Biochemist: The target is a translational machinery protein from Myxococcia.

Target sequence: MALHTVIWIDHSQARIFDFDDESVHEVDVEAPHRHVRSRAAVSGRKEDSSGFFHDVAEKLNADHELLITGPSDAKLGLIKHIHAHHAALVPNIVGVETVDHPSDGQIVAYAKKYFRAADRLR

Starting minibinder: MSKEKYLSEEEQKVLEKIIKITDEELKRLIKDLSKKTKRYLKMQLRNIKRSLERGSDDFIINAYILYIVLLSPLNPEGLKLFKKILKEN

A model of the two together, with the target as the first chain:
């Protein structure tokens, strides 16, 4: 009945799953390609990545609780972007989890377990 | 160390108190909050504690999430709670 969202995000892509007990709807967003110069020096990429995070945030529903997963600090980049530019989404962010390269089924199964446990805290 | 860059000094102090909070202290602090806010706080405490147990950098990100949600203009109960925790020793 309640609709939830789980996203898996890294520096290359985002896989967004809207789901309830009976159905799953997936939307994917790819990060834009970049010129490769020096990878070792980099922290100034937030301006380069803002278009990607904007596209991701535009796919999210402000009425859904949102679990953000992924292997790297792209999770934090997305959260900072939402905080700065998509205030309506902020109240729905329920947490982050580090998840390394799961299948789509594994992401959704993990999220169902997560939200079932969260429902017990009522 | 660079993780402290994401939290203000006041936020770090509140986080330190929340990590050490007993069940009795938590019940007292959240007693008058709505069911929605109580559920959210319990979830965030669980997330932070799990992250710490695993040694995962996710604990600082979960702490950041807690603060942006509590301090959101859309959540006036959160701001009052943050200030209450900061004042108690």
């Amino acid at each position: 009945m309640a609709l939830h969202t789980v996203i898996w995000i890294d520096h290359s892509q985002a896989r967004i799953f809207d789901f309830d007990d009976e159905s799953v709807h997936e939307v994917d967003v790819e990060a834009p390609h970049r010129h490769v110069r020096s990878r070792a020096a980099v922290s100034g990429r937030k301006e380069d990545s803002s278009g990607f995070f904007h596209d991701v945030a535009e796919k999210l529903n402000a009425d859904h609780e949102l679990l953000i997963t992924g292997p790297s600090d792209a999770k934090l980049g997305l959260i900072k972007h939402i905080h700065a530019h998509h205030a309506a989404l902020v109240p729905n962010i329920v947490g982050v989890e580090t998840v390394d390269h799961p299948s789509d089924g594994q992401i959704v199964a993990y999220a169902k377990k997560y939200f079932r446990a969260a429902d017990r805290l009522r | 160390m660079s993780k402290e860059k994401y939290l203000s000094e006041e936020e770090q102090k509140v986080l330190e108190k929340i990590i050490k909070i007993t069940d009795e202290e938590l019940k007292r602090l959240i007693k008058d909050l709505s069911k929605k806010t109580k559920r959210y706080l319990k979830m965030q405490l669980r997330n932070i504690k799990r992250s710490l147990e695993r040694g995962s950098d996710d604990f600082i990100i979960n702490a950041y999430i807690l603060y942006i949600v509590l301090l959101s203009p859309l959540n006036p109960e959160g701001l009052k709670l943050f200030k209450k925790i900061l004042k108690e020793n």

Structural biologist: All structures and effects here are computed, not measured in an experiment.

Biochemist: With the starting binder as the reference, what does K42R + N62M + I65V do?

Structural biologist: It ranks lower. In the reference's helix 4, N62 hydrogen-bonds to the backbone of target V96, and I65 rests against target I79, I93 and G95. Binder K42 only grazes target L121. Methionine cannot replace that bond and valine fills less space, which may explain why no reliable pose emerges.

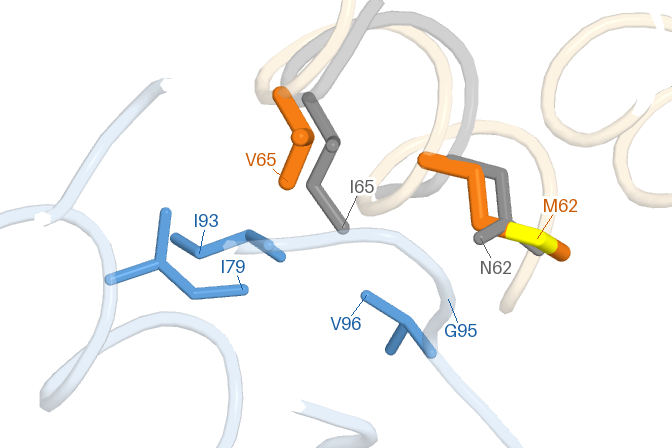
Binder swaps I65V + N62M near target I79, I93, G95 and V96, with old side chains gray, new ones orange and target residues blue. Throughout, dashed lines are the polar contacts of just the one model drawn; only those that persist from model to model count as bonds in the text.

Biochemist: How about Y6S + M43Y + Y64M?

Structural biologist: Predicted binding is greatly reduced, and the binder's placement is uncertain. Binder Y6 and Y64 originally cover target L76 and K80, while M43, in helix 3, fits against target V94, A118 and L121. Two largely nonpolar patches change together, so no single swap takes the blame.

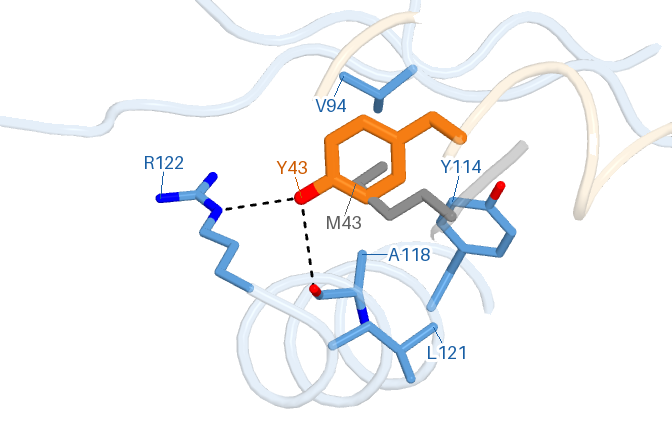
Binder swap M43Y beside target V94, Y114, A118 and L121.

Biochemist: What happens with K42V + N47Y + Y64E?

Structural biologist: Predicted binding is essentially unchanged, so the reference stays. The pose shifts. Binder N47 bonds to target Y114 and the V94 backbone, whereas tyrosine lies against target E97 and bonds to the T98 backbone. Binder E64 gives up the ring's packing and its bond to target H83, but V42 gains packing on target L121. Gains may offset losses.

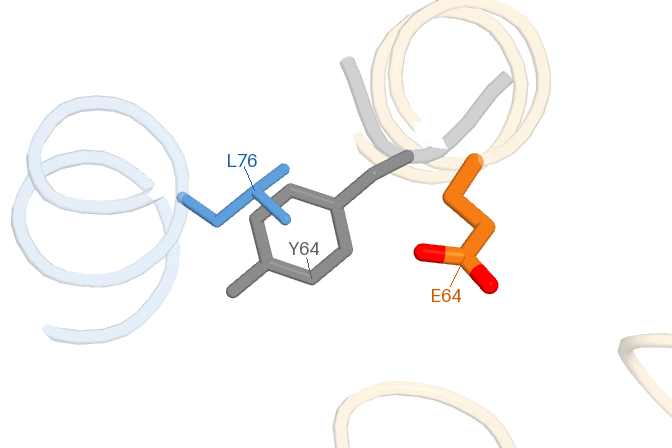
Binder swap Y64E near target L76, with the old binder overlaid on the new pose.

Biochemist: And Y6M + N47H + N62L?

Structural biologist: That design ranks far lower, with no dependable pose. It removes the binder's Y6 ring and both asparagines that bond to the target backbone at V94 and V96. Leucine has no polar side-chain group and histidine has a different geometry, so the hold on that backbone plausibly suffers.

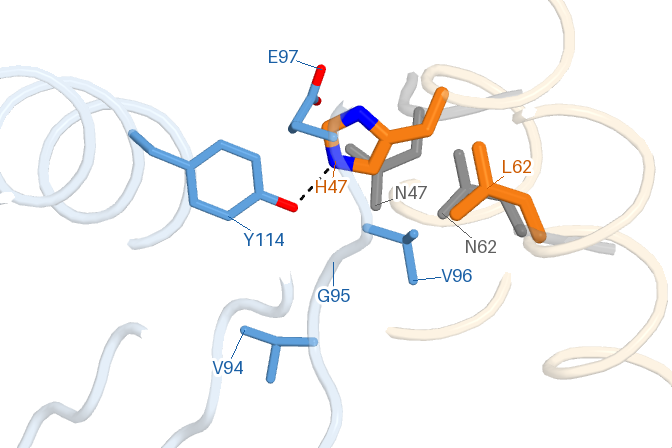
Binder swaps N47H + N62L near target V94, G95, V96 and Y114.

Biochemist: What about R50D + N62Q?

Structural biologist: Predicted binding is sharply reduced, and the pose is unresolved. Binder R50 forms a salt bridge with target E97, which aspartate would tend to repel. Glutamine keeps the amide of binder N62, but its extra carbon may misalign the backbone bond. Either could matter.

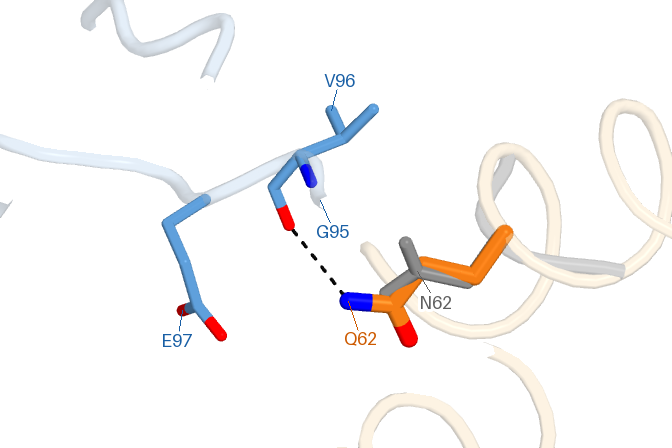
Binder swap N62Q beside target G95, V96 and E97.

Biochemist: How does L7F + K27E + Y40L fare?

Structural biologist: It ranks higher and becomes the reference. In binder helix 3, Y40 bonds to the backbone of target I93, while leucine merely brushes target E65 and V94. Binder positions 7 and 27 make no lasting target contact before or after. The contacts don't explain this gain.

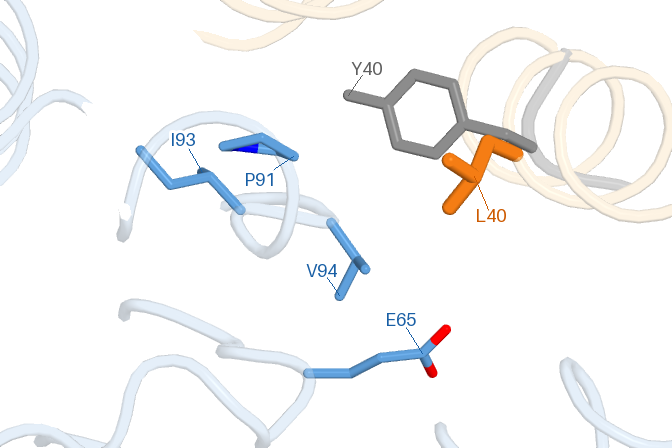
Binder swap Y40L near target E65, P91, I93 and V94.

Biochemist: What does K42R + N62L do on that background?

Structural biologist: Predicted binding is reduced. Binder R42 now leans on target L121 and bonds to its backbone. Binder L62 touches target V96 but loses the hydrogen bond. I infer that nonpolar contact is a poor substitute for satisfying a polar backbone group.

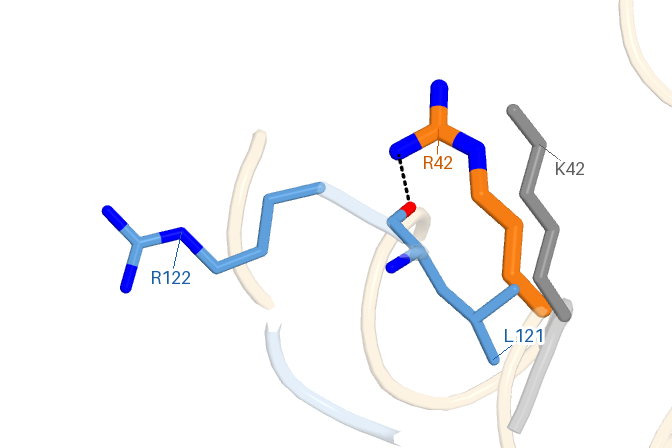
Binder swap K42R beside target L121 and R122.

Biochemist: And R39N + I65S + L74I?

Structural biologist: This ranks far lower and yields no trustworthy pose. Neutral asparagine cannot reproduce binder R39's salt bridges to target E65 and D119. Serine at binder position 65 is small and polar for a site lined by isoleucines. Binder L74, against target V90, also changes shape, so the causes are entangled.

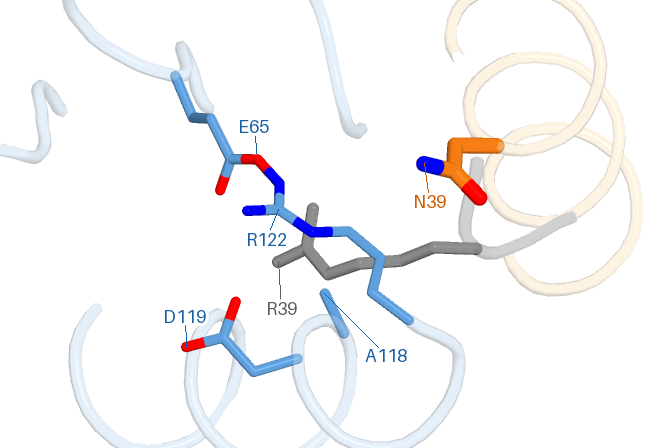
Binder swap R39N near target E65, D119 and R122.

Biochemist: What comes of R39K + R50K + D58L?

Structural biologist: It ranks lower. Binder K39 bridges only to target E65, and K50 no longer holds target E97, suggesting that arginine's reach and forked tip matter beyond charge. In binder helix 4, L58 retains some packing but loses aspartate's salt bridge to target K75 and its hydrogen bonds to T98.

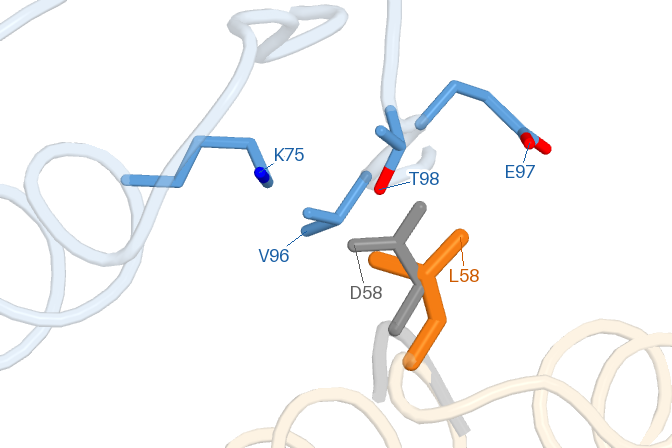
Binder swap D58L beside target K75, V96, E97 and T98.

Biochemist: How about N62W + Y64S + I65Y?

Structural biologist: Predicted binding is much reduced, with no clear docking arrangement. Large rings at binder positions 62 and 65 probably crowd the target strand around G95 and V96, while serine is too short to cover target L76, I79 and K80 as tyrosine does.

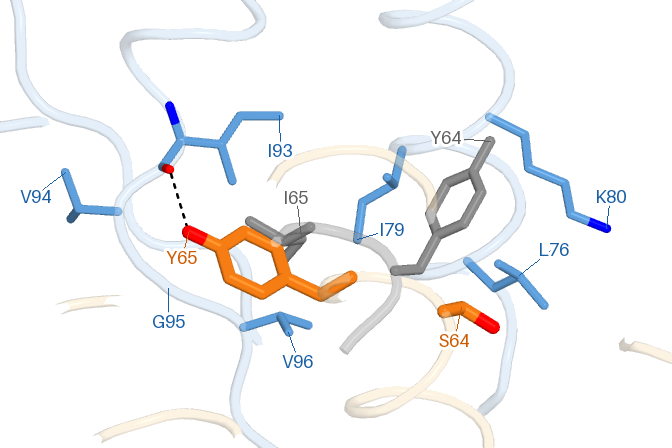
Binder swaps I65Y + Y64S near target L76, I79, K80, I93 and G95.

Biochemist: What happens with T37M + V69W?

Structural biologist: Predicted binding is improved, making this the reference. In binder helix 4, V69 touches target V90 and P91, whereas tryptophan settles on P91, and aromatic rings often pair well with proline. Binder Y6 also gains hydrogen bonds to target D73 and, through its own backbone, K80. Binder M37 has no stable target contact, though an indirect contribution remains possible.

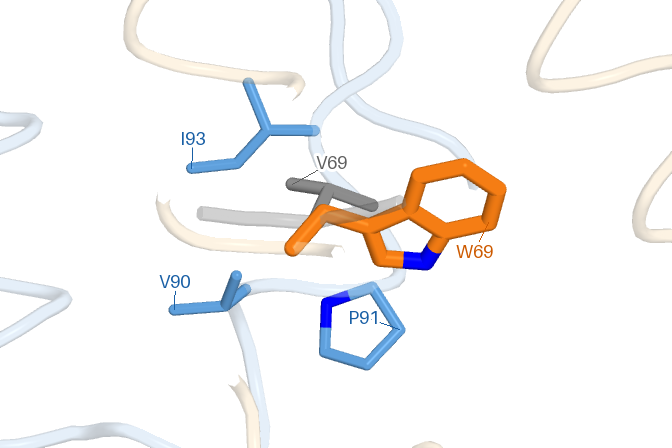
Binder swap V69W beside target V90, P91 and I93.

Biochemist: And R39W + D58K + I61F?

Structural biologist: That ranks far lower. Binder F61 extends isoleucine's contacts with target L76 and V96 to D73 and K75. However, binder W39 loses the bridges to target E65 and D119, K58 loses the one to target K75, and binder N47's hydrogen bonds disappear. The added packing apparently cannot make up for these polar losses.

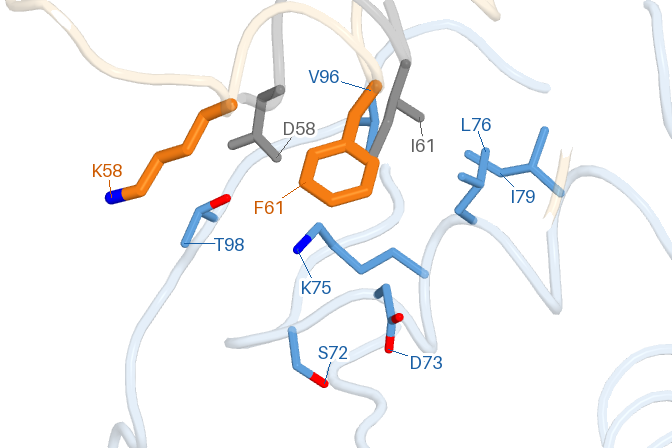
Binder swaps I61F + D58K near target D73, K75, L76, V96 and T98.

Biochemist: What does K42A + R46K + R54Q do?

Structural biologist: It ranks about level and isn't carried forward. Binder positions 42 and 46 draw back from target L121, and Q54 loses arginine's salt bridge to target E97. These contacts seem dispensable, perhaps because binder R50 still pairs with that glutamate.

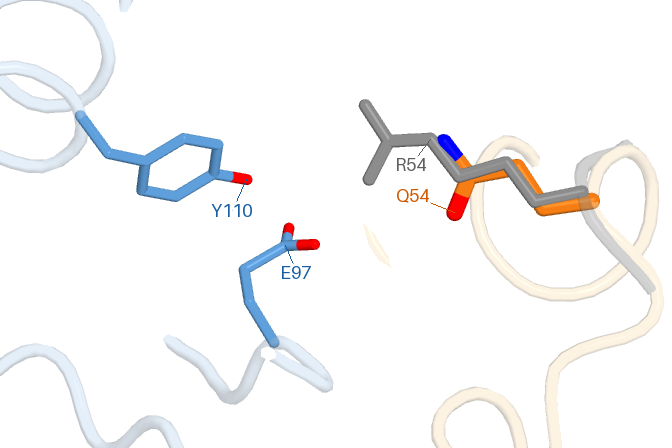
Binder swap R54Q near target E97 and Y110.

Biochemist: How does K42R + L74Y + K83E fare?

Structural biologist: This design ranks higher and takes over as the reference. In a binder loop, Y74 spans target A87 and A88, where leucine reaches only A88. Binder L40 gains packing on target P91 and V94, and M43 trades target L121 for Y114. Broader nonpolar contact may be responsible, since binder R42 sits near the like-charged target R122 and binder position 83 stays out of steady contact.

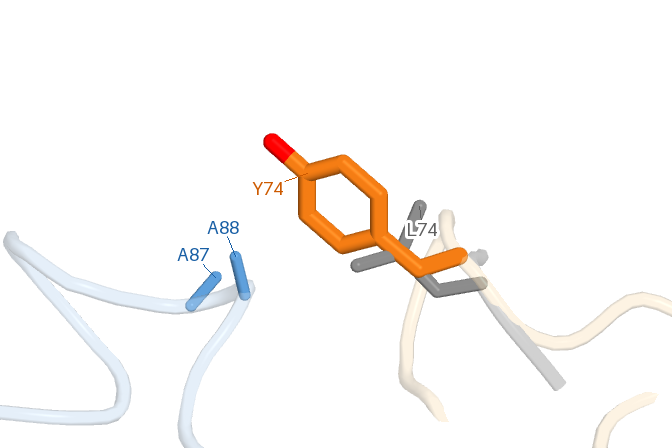
Binder swap L74Y beside target A87 and A88.

Biochemist: What about K35E + I68V + W69A?

Structural biologist: Predicted binding is reduced. Binder V68 keeps isoleucine's contacts with target H83 and V90, and position 35 has no regular target partner either way. Binder A69 loses the packing on target P91 and just skims V90, making the missing ring the likeliest cause.

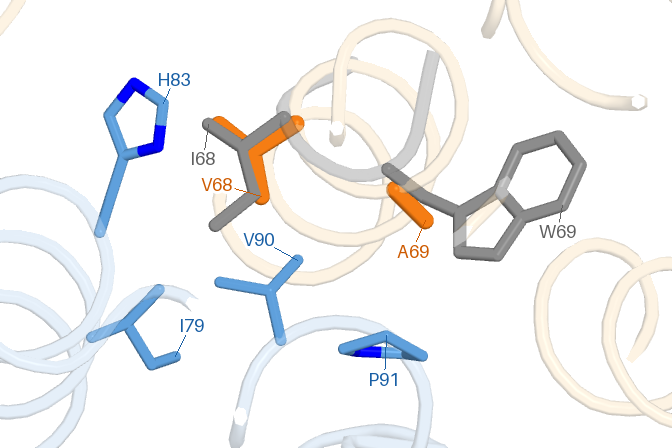
Binder swaps I68V + W69A near target H83, V90 and P91.

Biochemist: And N62M + I68V + W69A?

Structural biologist: It ranks far lower. Packing on target P91 is again lost at binder position 69, and M62 lies against target G95 and V96 without the backbone bond. Binder R39 also loses its bridge to target D119. The steeper drop points to N62M, although the previous design also differs by carrying K35E.

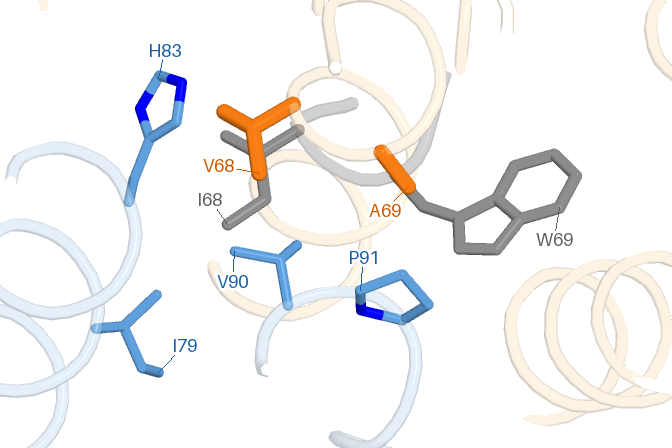
Binder swaps I68V + W69A beside target I79, H83, V90 and P91.

Biochemist: What happens with S56R + N62D + Y64F?

Structural biologist: Predicted binding is greatly reduced, and no pose is convincing. Aspartate resembles binder N62 in shape, but is charged and cannot donate a hydrogen bond, which may spoil pairing with target V96. Arginine adds bulk where binder loop residue S56 grazes target T98, while binder F64 keeps the ring but drops the hydroxyl. Their separate effects are unknown.

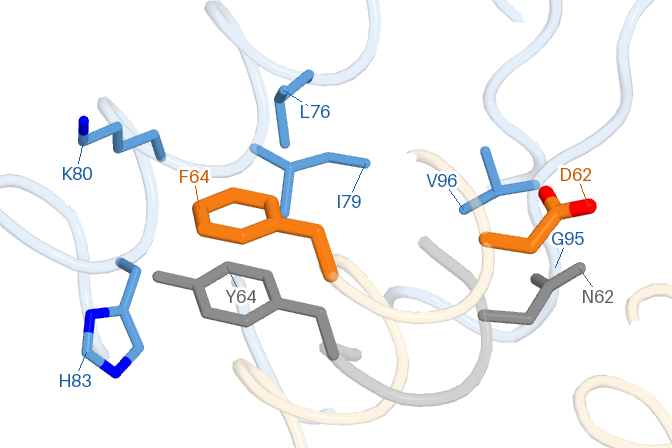
Binder swaps Y64F + N62D near target L76, I79, K80 and V96.

Biochemist: Which design is best overall?

Structural biologist: The one carrying L7F + K27E + T37M + Y40L + K42R + V69W + L74Y + K83E. It ranks far higher than the start, with a confidently predicted interface.

Its sequence: MSKEKYFSEEEQKVLEKIIKITDEELERLIKDLSKKMKRLLRMQLRNIKRSLERGSDDFIINAYILYIWLLSPYNPEGLKLFEKILKEN

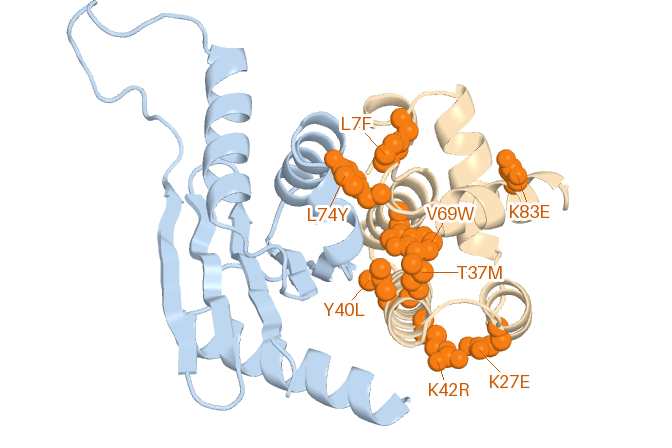
The whole final complex, with the target pale blue, the binder pale orange and side chains that differ from the start as orange spheres.

Biochemist: So what does this target want from a binder?

Structural biologist: The predictions favor precise polar contacts surrounded by nonpolar packing, though swaps made in groups leave individual roles inferred. Asparagine at binder position 62, bonding to the target V96 backbone, has the strongest support: every design replacing it ranks lower. Also favored are binder R39 facing target E65 and D119, R50 facing target E97, and D58 facing target K75 and T98.

Around these, the best design uses nonpolar binder residues L40, M43, I61, I65 and I68, plus the rings of W69 on target P91 and Y74 on target A87 and A88. Binder positions 42, 46 and 54 look tolerant, while N47 and Y64 are replaced without cost only in a shifted pose. The predictions argue against exchanging the central hydrogen bonds and salt bridges for bulk, reversing the charge at binder position 50 or 58, resizing binder I65, or cutting W69 down to alanine.